The target was a lasso peptide biosynthesis PqqD family chaperone from Gammaproteobacteria.

Target sequence: MSELTLDCKLRRKPDQIFTDMDGDTVMMVPETGNYFGISGTGSRIWELLEAPQSITDIVEQICNEYEVTEQQCQQDTLSFCQSLVDNQLVDIQS

Starting minibinder: MKKLLIILIAIIAYEFLKNAGEADEEYKPDPNKPTLIMVEPNNKLAIRFMRDFYRRVYEKYIKPELEQ

Co-folded model of the target and the binder:
Amino acid sequence: MSELTLDCKLRRKPDQIFTDMDGDTVMMVPETGNYFGISGTGSRIWELLEAPQSITDIVEQICNEYEVTEQQCQQDTLSFCQSLVDNQLVDIQS
Amino acid sequence: MKKLLIILIAIIAYEFLKNAGEADEEYKPDPNKPTLIMVEPNNKLAIRFMRDFYRRVYEKYIKPELEQ
């Protein structure tokens, strides 16, 4: 079990198949054949993770773009990114 | 081509919805919260999401091509 901290850097796994519509994303994981939907600020987080990003950097970016408190954004982003890791959609960078 | 990828994803959504249970409610997420949805036949949130996603893709990219 991996627990994320604010200093952890994440990046999307390569070779994912996804597309977006009006801020929502549908994606497929080729290794498992599983499908996921991503919505809300999650689609923006997914976009940011094209490159390695720390959770601190993600929170800063989302707070600048959306009407959320820093505390809410931090909690939500940590939880969301933990779900991405648990489902093997992103890698933790060294 | 982005259009082709979007149509392929719509086909996947359609196949999912054929085998999925019913959901009465529309998908209405909080736009200020991040949501990850695992697409499974018995997940009502996934059914609502995929139905709404398919409808939007169909109306924007598929329906106009059929009506030409």

All structures and binding outcomes described here were computed rather than measured.

Trial 1 introduced P34K/I37L into the binder's strand. Pro34 had rested against target Ile45, Asp76 and Phe80, while Ile37 touched target Gly37 and paired with its backbone. The variant ranked far worse than the starting design, which remained the working design. No reliable complex was predicted. A long, charged lysine may suit the largely nonpolar proline site poorly, although the two mutations were not separated.

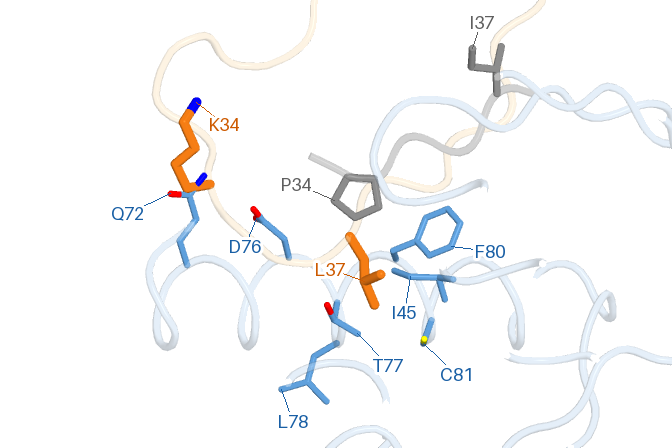
P34K/I37L overlaid on the earlier pose near target Ile45, Asp76 and Phe80, with old side chains gray, new ones orange and target residues blue. Each close-up shows one of several predicted models, with close polar atoms joined by dashes; the text follows the consensus of the predictions, so the two can differ.

Trial 2 applied I6L/K33I. In the binder's first helix, Ile6 had touched target Thr19; in its loop, Lys33 made a backbone hydrogen bond to target Thr41 and a salt bridge to Asp76. The pair was expected to help, and the variant became the working design. Leu6 kept the Thr19 contact, while Ile33 only grazed the target. Binder Lys2 gained a salt bridge and a hydrogen bond to target Asp20, which may have outweighed the loop's losses.

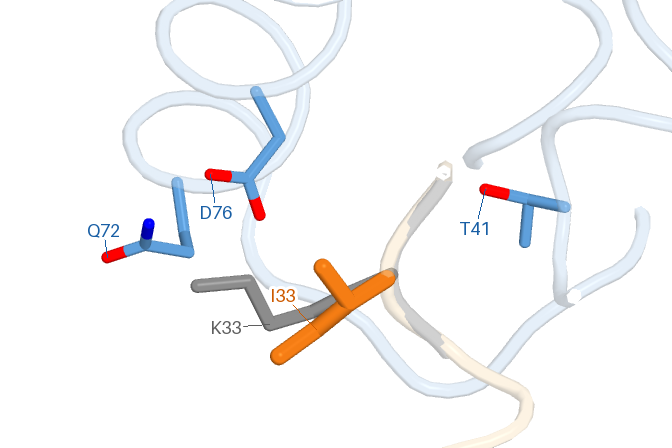
K33I beside target Thr41, Gln72 and Asp76.

In trial 3, L6P/R56H replaced Leu6, on target Thr19, and second-helix Arg56, which hydrogen-bonded to the backbone of target Met21 and formed salt bridges with Asp22 and Asp24. The result was inferior by the score. His56 touched Met21 and hydrogen-bonded to Asp22, but both salt bridges were gone, as were the contacts of binder Lys2. Pro6 scarcely reached Thr19. Lost charge pairing and proline's disruption of a helix were both plausible causes.

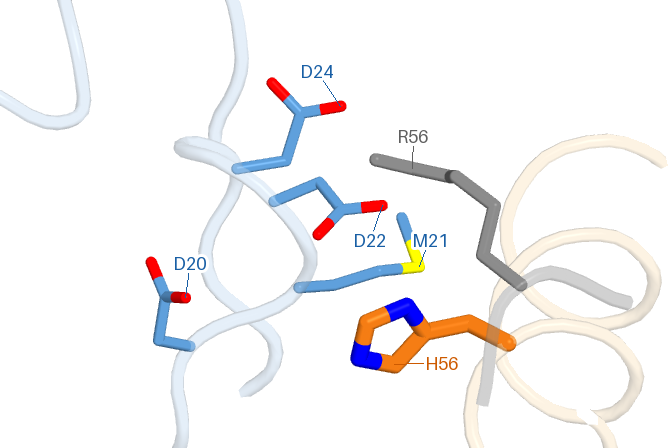
R56H near target Met21, Asp22 and Asp24.

Trial 4 combined K2Y/M38K. Lys2 had engaged target Asp20, and Met38, in the binder's strand, lay against target Phe36. A weaker binder was expected. Tyr2 retained the hydrogen bond to the Asp20 backbone but could not form the salt bridge. Lys38 still touched Phe36, although a charged side chain was probably a poorer partner for that ring.

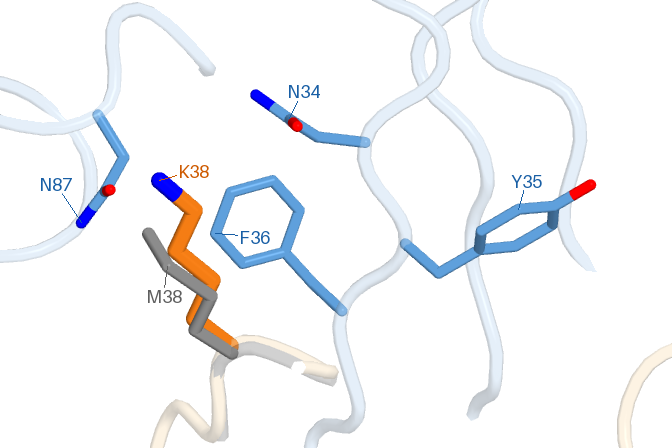
M38K near target Tyr35 and Phe36.

The mutations in trial 5 were N32M/T35S. Binder loop residue Asn32 had touched target Val68 and hydrogen-bonded to the Glu67 backbone, while Thr35 paired with the backbone of target Ser39. Together they were expected to hurt considerably. Met32 contacted Tyr66 and Val68 without the hydrogen bond, and binder Pro34 lost contact with target Thr41. Ser35 kept its pairing, but serine favors strands less than the β-branched threonine, which may have contributed.

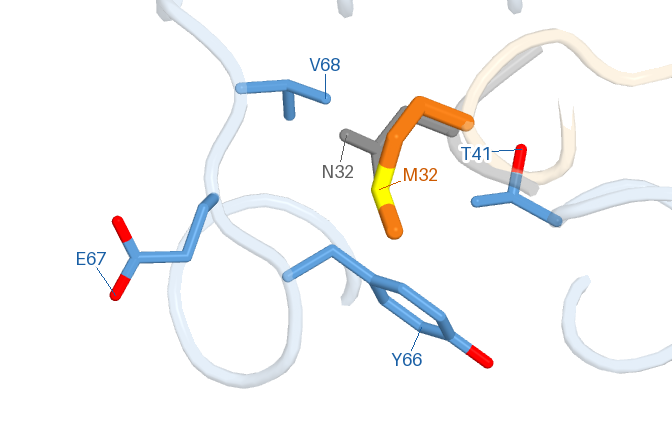
N32M beside target Tyr66, Glu67 and Val68.

Trial 6 tested I33K/T35I, changing an isoleucine that merely brushed the target around Thr41 and Asp76 and the threonine paired with target Ser39. This variant ranked better and was carried forward. The restored Lys33 recovered its backbone bond to Thr41 and salt bridge to Asp76. Ile35 preserved the strand pairing and added packing against Ser39, so either mutation could have supplied the gain.

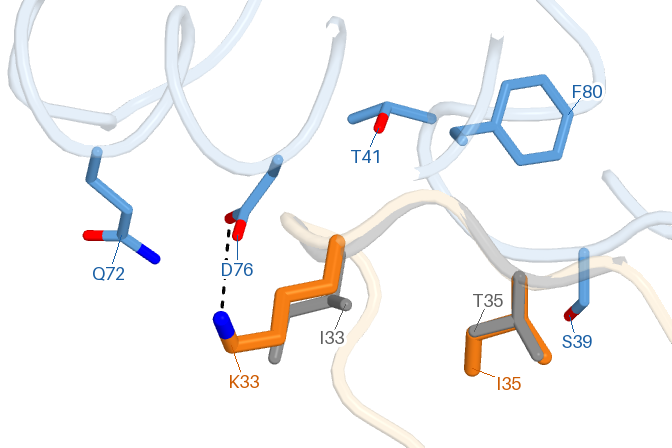
I33K/T35I near target Ser39, Thr41 and Asp76.

Trial 7 made V57R/Y61S in the binder's second helix, where both original residues contacted target Met21. By the score, the variant was far inferior. Arg57 still reached Met21, but Ser61 had no consistent target contact, and binder Lys2 lost its hold on target Asp20. Replacing the nonpolar cover around a methionine with charged and small polar side chains was probably unfavorable.

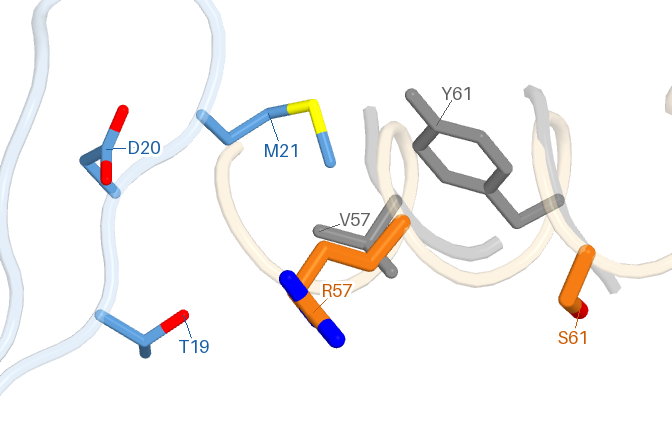
V57R/Y61S near target Thr19, Asp20 and Met21.

In trial 8, I9F/V39I altered first-helix Ile9, which touched target Thr19, Val26 and Met28, and Val39, just past the binder's strand, which paired with the backbone of target Tyr35 and packed against Tyr35 and Phe36. The variant was expected to be a stronger binder and became the working design. Ile39 reproduced the valine's contacts. Phe9 kept those of isoleucine and also reached target Ile17, Phe18, Met27 and Tyr35. The ring's wider coverage of the target's sheet was the likelier source of improvement, even as binder Phe53 lost contact with target Met21 and Asp24.

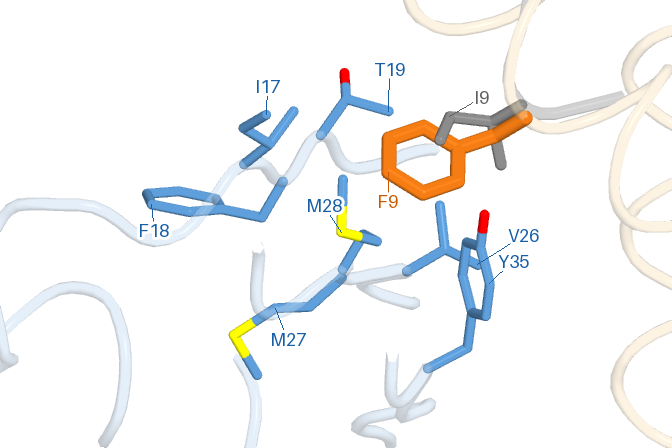
I9F among target Ile17, Phe18, Thr19, Val26, Met27, Met28 and Tyr35.

Trial 9 paired F9I/K60R, replacing that broadly packed ring and a second-helix lysine lying on target Met21. It ranked worse than the working design. Arg60 stayed on Met21 and added a salt bridge to target Asp22, but Ile9 reached only Thr19 and Val26. The new charge pair apparently did not make up for the smaller packing surface.

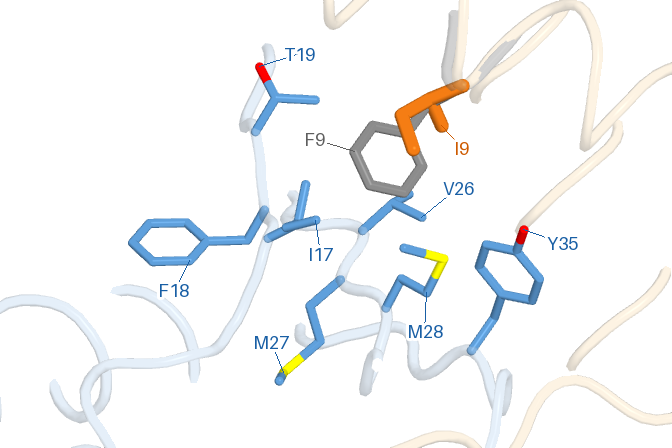
F9I near target Ile17, Thr19, Val26 and Tyr35.

Trial 10 brought F53L/V57Y into the second helix, where Phe53 had contacted target Val26 and Val57 target Met21. A much weaker binder was expected. Leu53 touched both Met21 and Val26, and Tyr57 remained on Met21. Binder Arg56 lost its salt bridge to target Asp22 as Lys60 gained one, and Lys2 lost packing and a hydrogen bond at target Asp20. The altered side-chain sizes may have shifted the helices, but these contacts did not explain so large a decline.

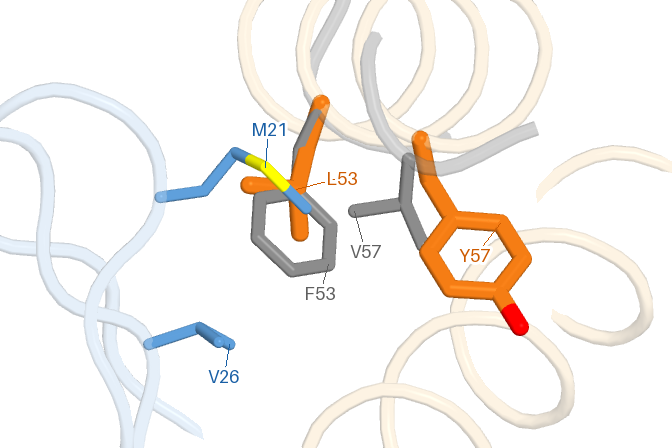
F53L/V57Y beside target Met21 and Val26.

Trial 11 examined L36M/M50A. Leu36, in the binder's strand, had occupied a pocket formed by target Phe36, Ile38, Phe80, Ser83, Leu84 and Leu89; second-helix Met50 only skimmed target Val26. The mutations were expected to hurt badly, and the variant could not be placed on the target with confidence. The unbranched methionine may have fitted the pocket poorly, though alanine at position 50 could also have loosened the binder's own packing.

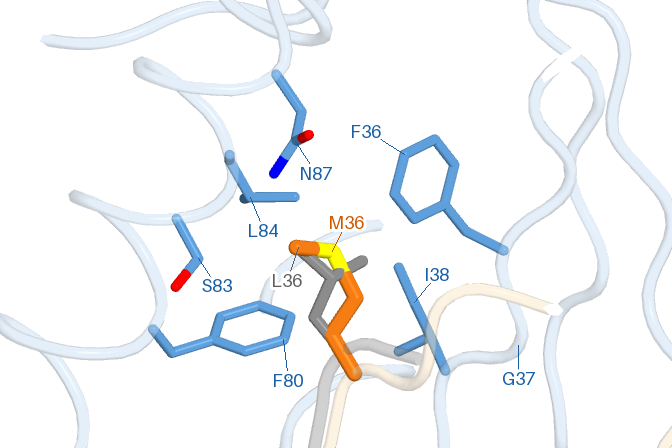
L36M near target Phe36, Ile38, Phe80 and Leu84.

For trial 12, K33Q/V57D removed the lysine bonded to target Thr41 and Asp76 and the valine against target Met21. The variant ranked far worse and had no dependable bound structure. Because a design lacking Lys33 had fared well in trial 2, Asp57 was the more suspect change: it would put a negative charge beside Met21, near the target's acidic Asp22 and Asp24.

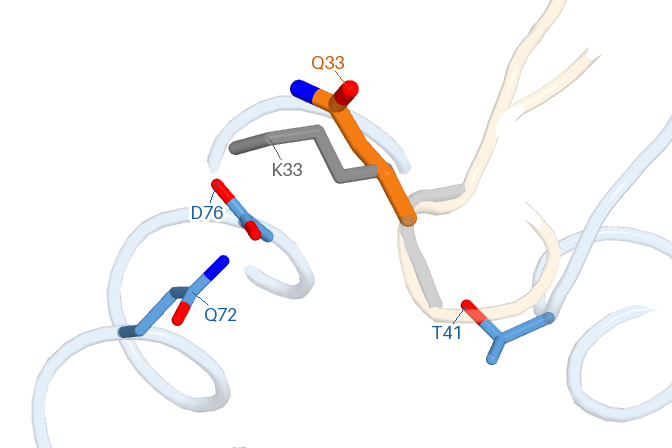
K33Q near target Thr41, Gln72 and Asp76.

Trial 13 introduced P29Q/R56D. Pro29, in the binder's loop, had made only marginal contact with target Ser39, whereas Arg56 engaged target Met21, Asp22 and Asp24. The outcome was far inferior by the score, with the binding geometry left uncertain. Charge reversal probably turned attraction to the two aspartates into repulsion, although losing proline may also have made the loop more flexible.

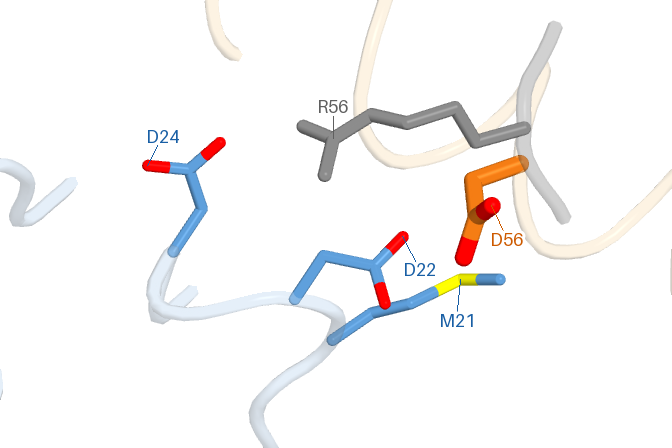
R56D overlaid on the earlier pose beside target Met21, Asp22 and Asp24.

In trial 14, K33H/L36I changed the binder's salt-bridge partner for target Asp76 and its pocket-filling leucine. This was expected to weaken binding greatly. His33 kept the backbone bond to target Thr41 but made only a hydrogen bond to Asp76. Ile36 touched target Phe36, Ile38 and Phe80 while missing Ser83, Leu84 and Leu89, suggesting that a side chain branching nearer the backbone left the pocket partly unfilled.

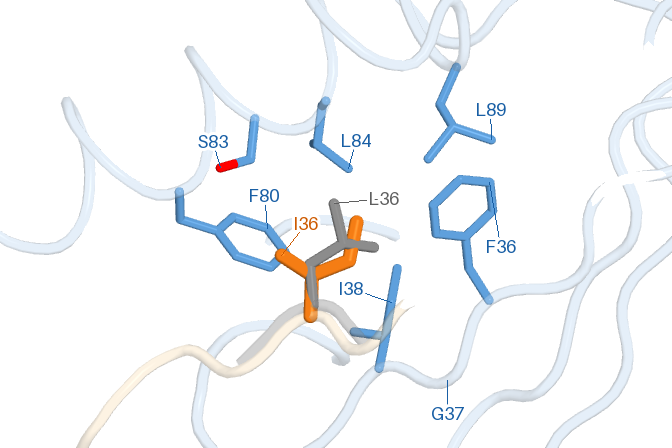
L36I among target Phe36, Ile38, Phe80, Ser83, Leu84 and Leu89.

Trial 15 combined F9I/I35T, reverting the ring spread across the target's sheet and the isoleucine packed against target Ser39. The variant ranked far worse. Ile9 again reached only target Thr19 and Val26, and Thr35 kept its backbone bond but lost the packing. The decline exceeded that of trial 9, which also contained F9I. This suggested a contribution from Ile35, although K60R may have softened the earlier loss.

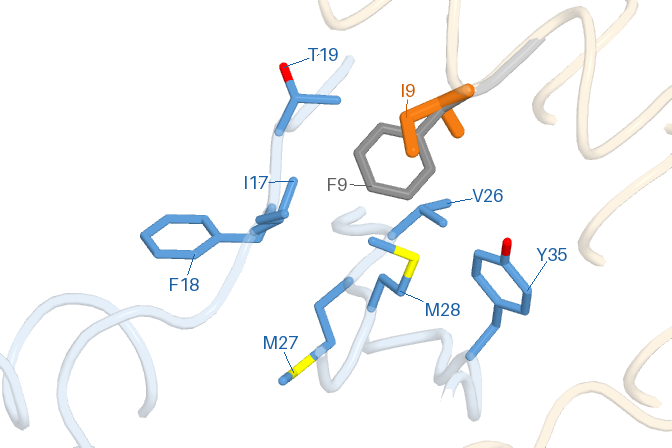
F9I beside target Phe18, Thr19, Val26 and Met28.

Trial 16 applied F9A/I12M to the first helix, where Phe9 covered the target's sheet and Ile12 touched target Tyr35. The variant was expected to be a weaker binder. Met12 maintained the Tyr35 contact, but Ala9 barely reached Thr19. As with the isoleucine variants, the loss was consistent with a preference for a large side chain at position 9.

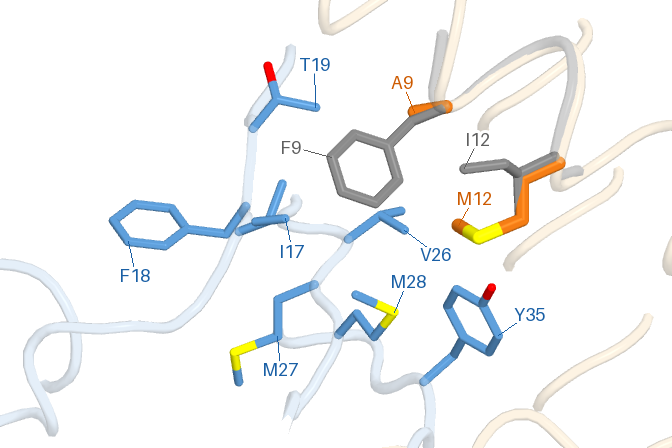
F9A/I12M near target Thr19, Val26, Met28 and Tyr35.

Trial 17 made L36P/I37Q at the pocket leucine and its neighbor, which paired with target Gly37. It proved far inferior by the score, and no credible complex emerged. Proline lacks a backbone amide hydrogen and leucine's reach, so it probably both distorted the strand and vacated the pocket. The effect of Gln37 could not be distinguished.

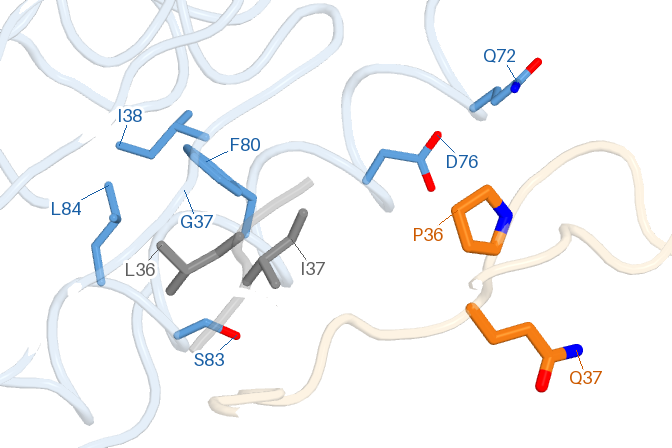
L36P/I37Q overlaid on the earlier pose near target Gly37, Ile38, Phe80 and Leu84.

Trial 18 tested P34T/L36H, replacing the two binder residues that packed against target Phe80. The pair was expected to hurt severely, and the prediction settled on no reliable binding mode. Both mutations put polar groups against largely hydrophobic surface, where burying them would probably be costly.

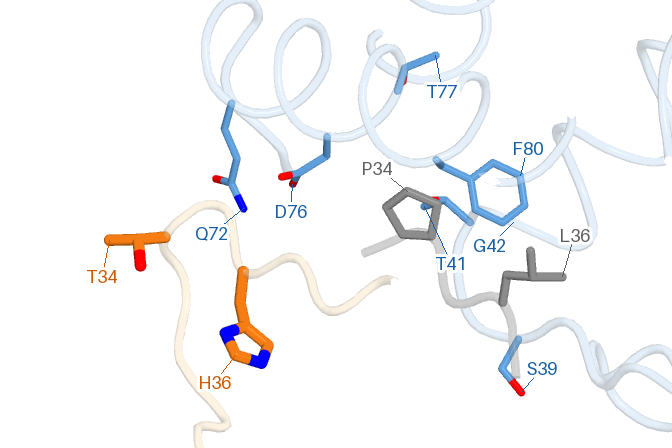
P34T/L36H overlaid on the earlier pose near target Thr41, Asp76 and Phe80.

The best design came from trial 8 and carried I6L/I9F/T35I/V39I relative to the start. It ranked far better than the starting design, and its interface was predicted with confidence.

Final sequence: MKKLLLILFAIIAYEFLKNAGEADEEYKPDPNKPILIMIEPNNKLAIRFMRDFYRRVYEKYIKPELEQ

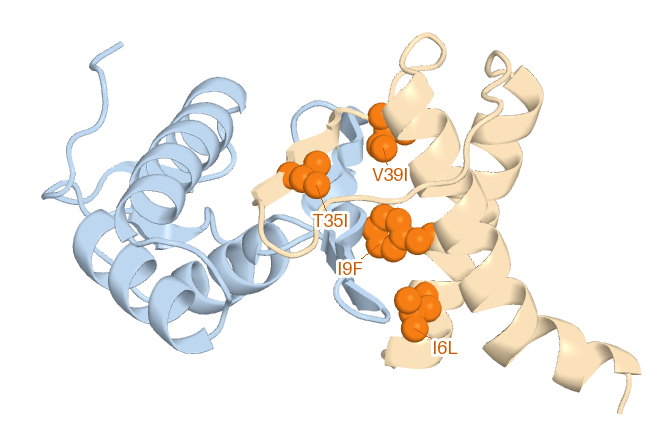
The final complex, with the target pale blue, the binder pale orange and side chains that differ from the start as orange spheres.

Overall, the predictions favored a binder strand that paired with target Tyr35, Gly37 and Ser39, with β-branched nonpolar residues at binder positions 35, 37 and 39. Pro34 and Leu36 appeared to anchor it around target Phe80. Every variant changing either ranked far worse, even with methionine or isoleucine at position 36, although each carried a second mutation. In the binder's helices, the predictions favored a large aromatic residue at position 9 over the target's sheet and a compact nonpolar residue at position 57 against target Met21.

Positive side chains complemented the target's aspartates: binder Arg56 for Asp22 and Asp24, Lys2 for Asp20 and, less critically, Lys33 for Asp76. The predictions disfavored acidic residues at binder positions 56 and 57, smaller side chains at position 9, polar groups in the leucine pocket, and new prolines within the first helix or the middle of the strand.